# Redesigning a nanobody against a STAS/SEC14 domain protein

The target is a STAS/SEC14 domain-containing protein from Microscilla marina.

Target sequence: MLYELIWLPNTANMSEDDYKIAMLSDQNKLFNNYDVVNFLLLDNRDFLMTMSPELQEWSAKEITSEVMEANPQLKIALVVSQDIFSRVSVSQAVEEDETMDRVTHYFENKEEAYDWILSHHKKHNFS

Starting nanobody sequence: QVQLQESGGGLVQAGGSLRLSCAASGRTDIIAGVGWFRQAPGKEREFVAAVKWRLGTTYYADSVKGRFTISRDNAKNTVFLQMNSLKPEDTAVYYCAGGWSISGRGRPSGWDYWGKGTQVTVSS

Modelled complex:
Amino acid sequence: MLYELIWLPNTANMSEDDYKIAMLSDQNKLFNNYDVVNFLLLDNRDFLMTMSPELQEWSAKEITSEVMEANPQLKIALVVSQDIFSRVSVSQAVEEDETMDRVTHYFENKEEAYDWILSHHKKHNFS
Amino acid sequence: QVQLQESGGGLVQAGGSLRLSCAASGRTDIIAGVGWFRQAPGKEREFVAAVKWRLGTTYYADSVKGRFTISRDNAKNTVFLQMNSLKPEDTAVYYCAGGWSISGRGRPSGWDYWGKGTQVTVSS
Repeated sequence: MLYELIWLPNTANMSEDDYKIAMLSDQNKLFNNYDVVNFLLLDNRDFLMTMSPELQEWSAKEITSEVMEANPQLKIALVVSQDIFSRVSVSQAVEEDETMDRVTHYFENKEEAYDWILSHHKKHNFS
Repeated sequence: QVQLQESGGGLVQAGGSLRLSCAASGRTDIIAGVGWFRQAPGKEREFVAAVKWRLGTTYYADSVKGRFTISRDNAKNTVFLQMNSLKPEDTAVYYCAGGWSISGRGRPSGWDYWGKGTQVTVSS
């Protein structure tokens, strides 16, 4: 199963509380609607927020670790933000969890991310 | 955005059992975990037990391990605390707490939403 999280425009003005609410709500949907998720696509092209170190740590502890624990074969395709500061802060959040860091692949565009997912999905299904 | 309501408190003899409930309403989709705290007269509020909302991982204070069990009914957005082998020192007001994070679970300040509390009295 592929789960997609796509950030809408105007995230530059999003509060850290709004970020937490969005991520917790999205995690709830993931757990309620899917038994197993093999691929996560994070479309961060319009994610313009710069995550503080505290938010990076919160995300790793409360969001990332639970999703990875429930989905130990998860692979993550992250389409990078157009904003360099947001991009760096997101990569720092990914690095807070060693397991997520190892399974996360970064792409400049969504098409390459989909191609990678499809290639890896076919291998997984036949192995 | 989240409301928590405790129920099930009361008077029970030592060695007895009691089951507390915490009903969550409102934006329950944003809760990372639910916990129970208790406060005896003249004492500070202390951690009792907690459960992660999605994974169901449980945590207990040493003083209640083996006697208390925390659980969640996903269909009803309700968390339960089953209290067995009750002792007079378990007498307290029991509070349900909910949060966006469970990492500060032992500290009251780490929780974002609180119920009004329910009295548990254990007679000797």

The site considered here lies on target helices, in the stretches Asp17 to Phe31 and Trp58 to Ala70, and mixes charged, polar and hydrophobic side chains. Every structure and binding outcome below is computed, and none is measured. Each step mutates the best nanobody so far, called the template, in or beside its binding loops, CDR1, CDR2 and CDR3.

## Step 1: Ile30Thr and Ser103Asp

Should Ile30Thr and Ser103Asp be made, recognition of the target is predicted to deteriorate. The pair makes CDR1 more polar and adds a negative charge to CDR3. Neither the starting design nor this variant docks convincingly, so contacts cannot explain the difference. The template stays.

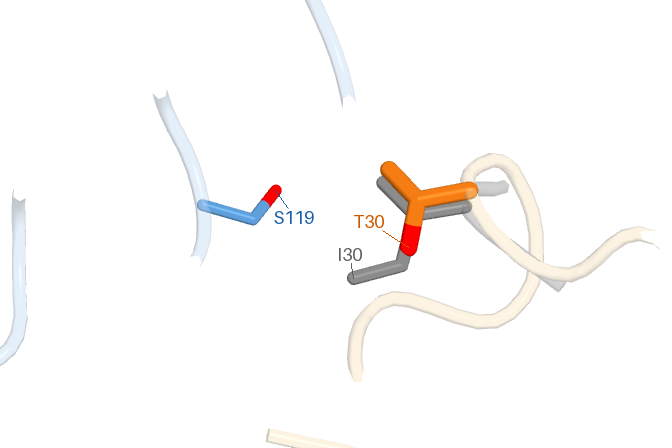
Ile30Thr near target Ser119, with the old binder laid onto the new pose; old side chains are gray, new ones orange and target residues blue. Each close-up shows one of several predicted models, with close polar atoms joined by dashes; some don't hold up in repeat predictions, and the text doesn't count them.

## Step 2: Ser103Arg

The way I read the prediction, Ser103Arg is a loss for binding. A long, positive side chain replaces a small hydroxyl in CDR3, but the binder's placement remains too uncertain to say why this hurts. Serine stays.

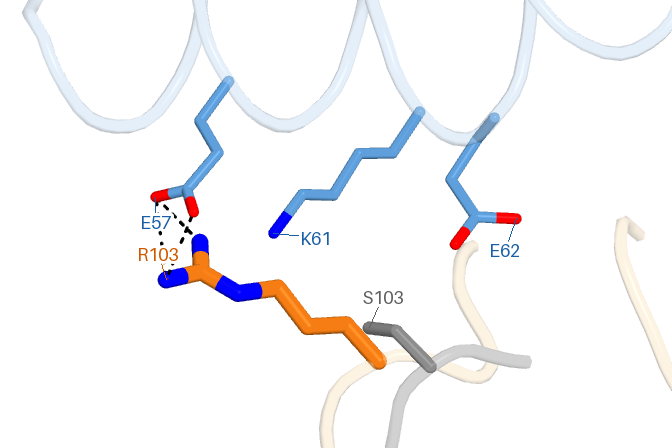
Ser103Arg with target Glu57, Lys61 and Glu62.

## Step 3: Ile30Leu and Arg54Lys

For Ile30Leu with Arg54Lys, the computed verdict is detrimental. Both mutations are conservative, preserving a hydrophobe in CDR1 and a positive charge in CDR2. Again there is no reliable interface to interpret, and neither is kept.

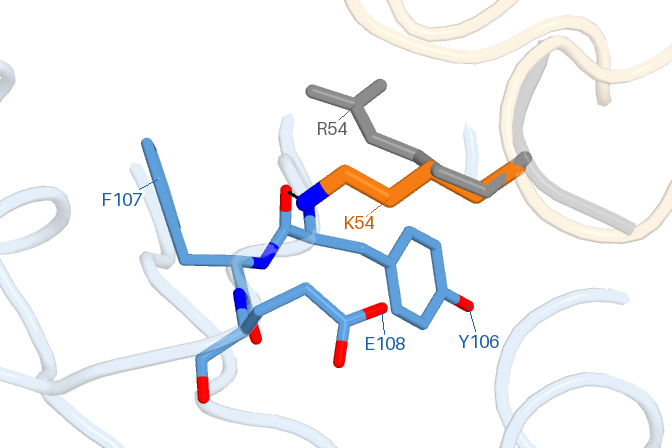
Arg54Lys with target Tyr106, Phe107 and Glu108, the old binder laid onto the new pose.

## Step 4: Arg105Tyr and Asp112Arg

Engineered into the template, Arg105Tyr and Asp112Arg tighten predicted binding, and a credible pose appears. In CDR3, Arg112 forms a salt bridge with target Asp17, although it also sits near the like charge of target Lys20. Tyr105 makes no consistent contact.

The old aspartate would be expected to repel Asp17, so charge reversal is a plausible explanation. Removing Arg105 could matter too, and both mutations enter the template.

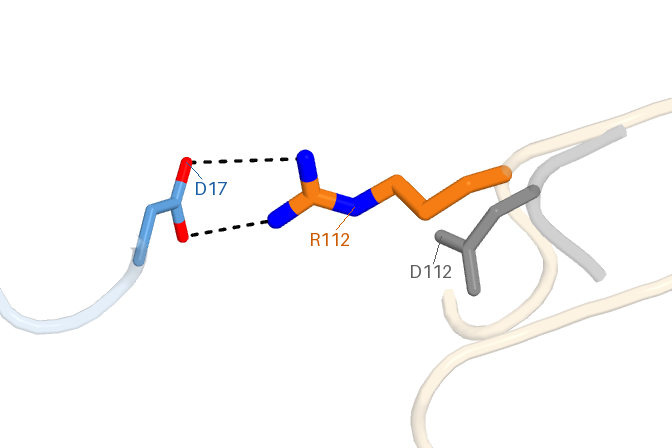
Asp112Arg with target Asp17.

## Step 5: Trp111Tyr

Predicted affinity with Trp111Tyr shows an improvement over the template. Neither ring at this CDR3 position touches the target steadily. Elsewhere, binder Arg54 gains packing against target Gln27, while binder Ser101 loses its hydrogen bond and packing with target Glu62. The smaller ring may let the loop settle differently, but the contacts give no clear cause. Tyr111 is carried forward.

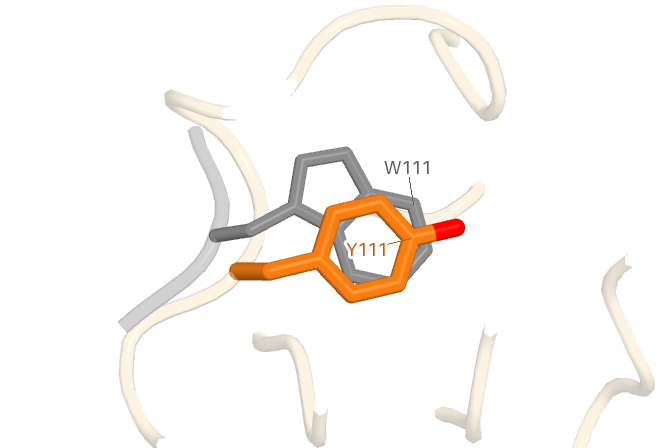
Trp111Tyr, with no target residue close enough to draw.

## Step 6: Arg54Asn and Trp100Leu

Should Arg54Asn and Trp100Leu be made, recognition is expected to deteriorate. Binder Arg54 hydrogen-bonds to target Gln27, Asn28 and the Leu24 backbone, and lies against Gln27, Asn28, Phe31 and Glu66. Asparagine keeps only the Gln27 and Asn28 bonds and the Phe31 contact.

In CDR3, Trp100 covers target Asp17, Lys20, Ile21 and Leu24. Leucine retains the backbone bond to target Trp58 but loses Asp17 and Ile21. Although binder Ser101 regains target Glu62, the two shorter side chains probably surrender too much surface. The template stands.

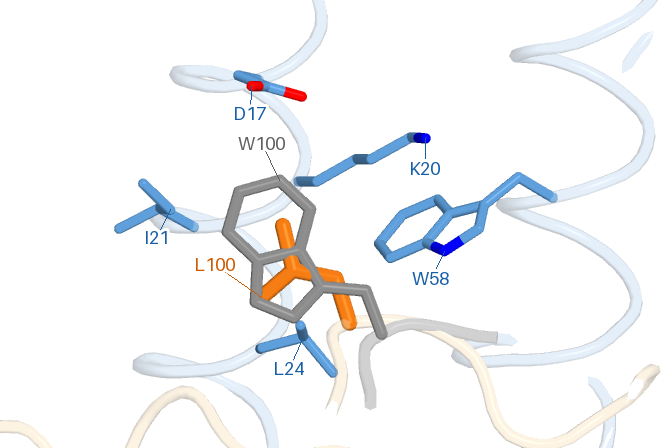
Trp100Leu with target Asp17, Lys20, Ile21, Leu24 and Trp58.

## Step 7: Arg54Leu

As I see it, Arg54Leu is a loss for predicted binding. Leucine still rests against target Gln27, Asn28 and Phe31, but gives up all of arginine's hydrogen bonds and its reach to Glu66. This suggests that a pure hydrocarbon suits this partly polar patch less well. The mutation is dropped.

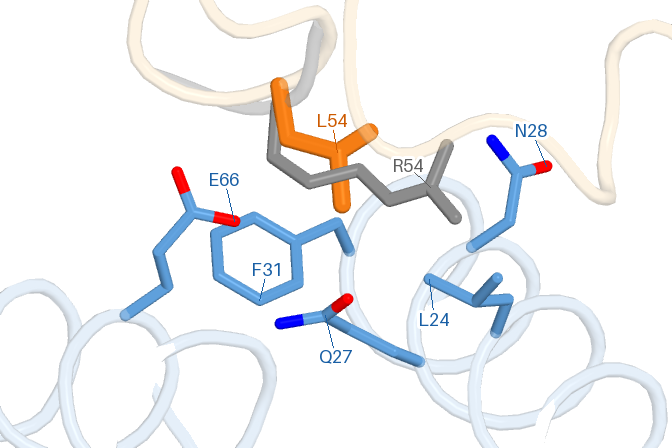
Arg54Leu with target Leu24, Gln27, Asn28, Phe31 and Glu66.

## Step 8: Arg54Tyr and Arg112Thr

For Arg54Tyr with Arg112Thr, the computed verdict is strongly detrimental, and no dependable pose remains. Threonine cannot make the salt bridge to target Asp17, and a rigid tyrosine may not reproduce arginine's bonds around target Gln27 and Asn28. Either could be responsible, and both are discarded.

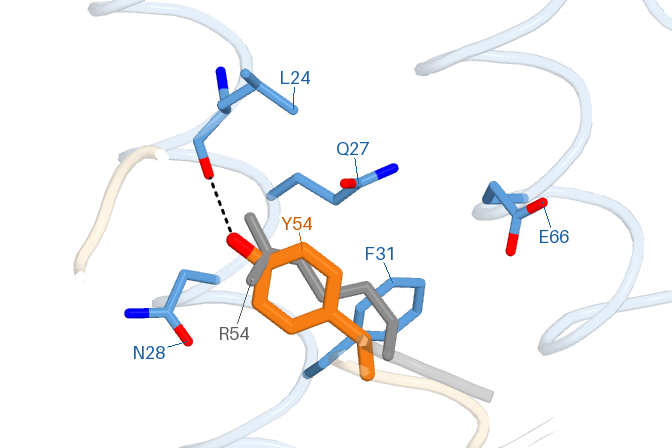
Arg54Tyr with target Leu24, Gln27, Asn28, Phe31 and Glu66.

## Step 9: Ile30Tyr

Engineered into the template, Ile30Tyr greatly loosens modelled binding. Binder Ile30 makes a hydrophobic contact with target Ile21, whereas the tyrosine variant cannot be placed with confidence. Its larger, hydroxyl-tipped ring may not fit there. Isoleucine stays.

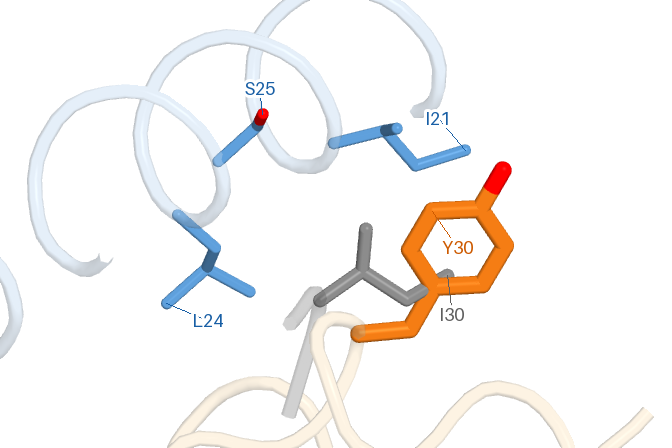
Ile30Tyr with target Ile21, Leu24 and Ser25.

## Step 10: Trp100Ile and Arg112Tyr

Predicted affinity with Trp100Ile and Arg112Tyr shows a steep decline from the template, and the docking becomes uncertain. Both original residues engage target Asp17, tryptophan by packing and arginine by charge. Losing the broad ring and the salt bridge together plausibly unmoors this part of the interface. Neither mutation is kept.

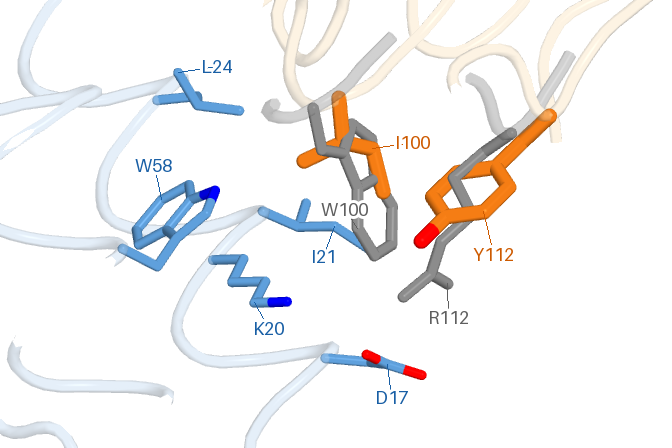
Trp100Ile and Arg112Tyr with target Asp17, Lys20, Ile21, Leu24 and Trp58.

## Step 11: Lys52Arg and Arg54Asn

Should Lys52Arg and Arg54Asn be made in CDR2, recognition is predicted to improve. Binder Lys52 simply leans on target Glu66. Arginine keeps that contact, forms salt bridges with Glu62 and Glu66, and hydrogen-bonds to the Glu62 backbone. Its broad guanidinium group is well suited to engaging several acceptors at once.

Binder Asn54, meanwhile, retains only the contact with target Phe31. The gains at position 52 seem to outweigh those losses, though neither mutation is tested alone. Both join the template.

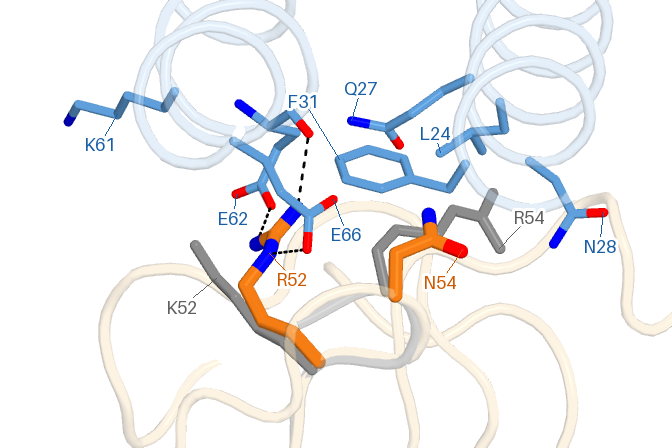
Arg54Asn and Lys52Arg with target residues including Gln27, Asn28, Phe31, Glu62 and Glu66.

## Step 12: Ser101Val

To my eye, Ser101Val is a large loss for predicted binding. In CDR3, Ser101 hydrogen-bonds to target Trp58. Valine removes the hydroxyl and adds branched bulk, either of which may explain why the variant lacks a trustworthy pose. Serine remains.

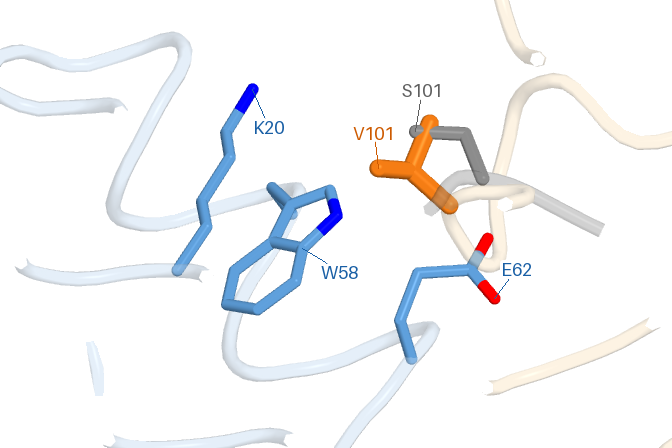
Ser101Val laid onto the earlier design's pose, with target Lys20, Trp58 and Glu62.

## Step 13: Gly33Ala and Ser103Thr

For Gly33Ala with Ser103Thr, the computed verdict is strongly detrimental, leaving no convincing binding mode. Gly33 in CDR1 has no lasting target contact, while binder Ser103 bonds to target Glu62 through both backbone and side chain. Each mutation adds just a methyl group, which might distort CDR1 or crowd those bonds, respectively. The template is unchanged.

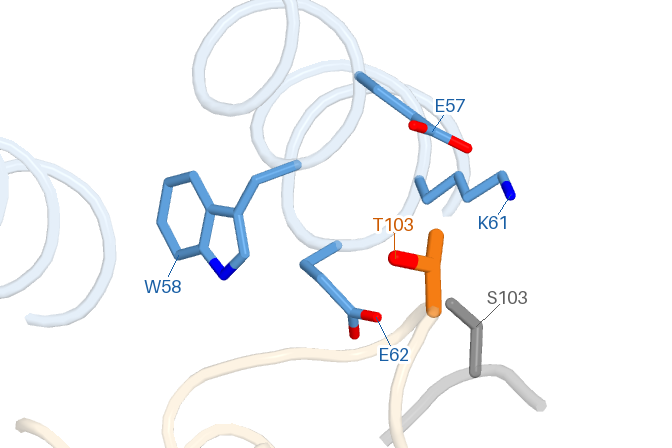
Ser103Thr laid onto the earlier design's pose, with target Glu57, Trp58, Lys61 and Glu62.

## Step 14: Asp29Phe and Leu55Tyr

Built into the template, Asp29Phe and Leu55Tyr sharply loosen predicted binding, and the pose is no longer reliable. Asp29 in CDR1 touches target Asn28 and hydrogen-bonds to Ser25, a bond that phenylalanine's ring cannot replace. Leu55 in CDR2 nestles against target Phe31, Glu66 and Glu69, where tyrosine may be too large. Their effects cannot be separated, and both are dropped.

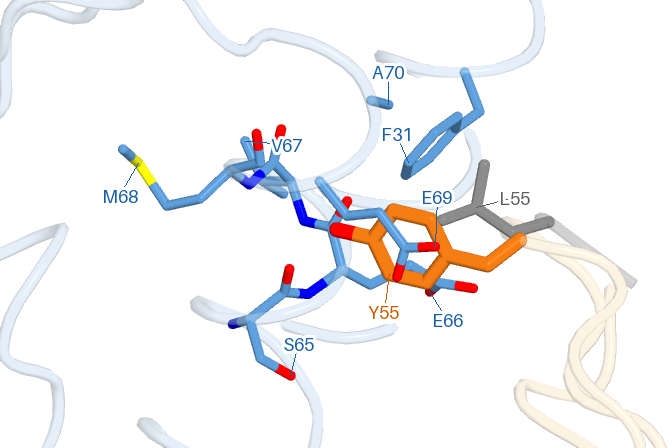
Leu55Tyr laid onto the earlier design's pose, with target residues including Phe31, Glu66 and Glu69.

## Step 15: Ser103Thr and Pro108Ala

Predicted affinity with Ser103Thr and Pro108Ala shows a large decline from the template. Binder Thr103 keeps the backbone bond to target Glu62 but loses the side-chain bond. Position 108 makes no steady contact before or after, though removing proline may make CDR3 floppier. Threonine is a suspect here as in step 13, but it is never isolated. Neither mutation is kept.

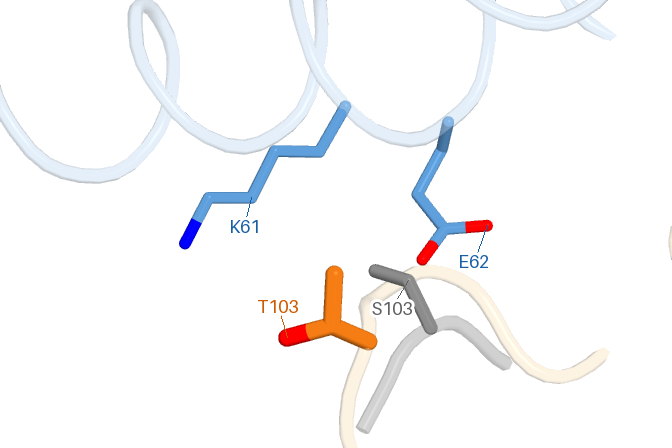
Ser103Thr with target Lys61 and Glu62.

## The resulting design

The best design is the template from step 11, carrying Lys52Arg, Arg54Asn, Arg105Tyr, Trp111Tyr and Asp112Arg. It is predicted to bind far better than the start, with moderate confidence in its interface.

Final sequence: QVQLQESGGGLVQAGGSLRLSCAASGRTDIIAGVGWFRQAPGKEREFVAAVRWNLGTTYYADSVKGRFTISRDNAKNTVFLQMNSLKPEDTAVYYCAGGWSISGYGRPSGYRYWGKGTQVTVSS

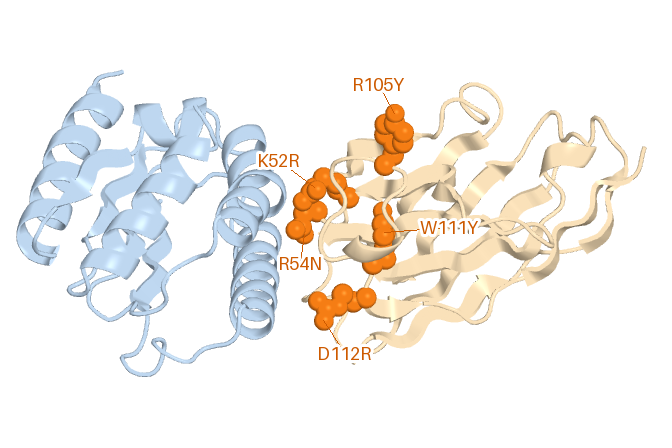
The final complex, with the target pale blue, the binder pale orange and side chains that differ from the start as orange spheres.

## What this target wants

The predictions favor arginines facing the target's acids: binder Arg112 at Asp17, and binder Arg52 at Glu62 and Glu66. In CDR3 they favor a broad aromatic at 100, covering target Ile21 and Leu24, and small serines at 101 and 103, bonding to target Trp58 and Glu62. The binder backbone at 102 and 103 also holds Glu62.

Around this core, the favored binder has aliphatic Ile30 against target Ile21, aliphatic Leu55 against target Phe31, and Asp29 bonding to target Ser25. At position 54, arginine fares better than leucine, and asparagine works alongside Arg52. Tyrosine is preferred to tryptophan at 111, even without steady contact.

The predictions argue against tyrosine at 30 and valine at 101. On less direct evidence from paired mutations, they also discourage shrinking Trp100, removing the charge at 112, threonine at 103, and aromatic rings at 29 and 55.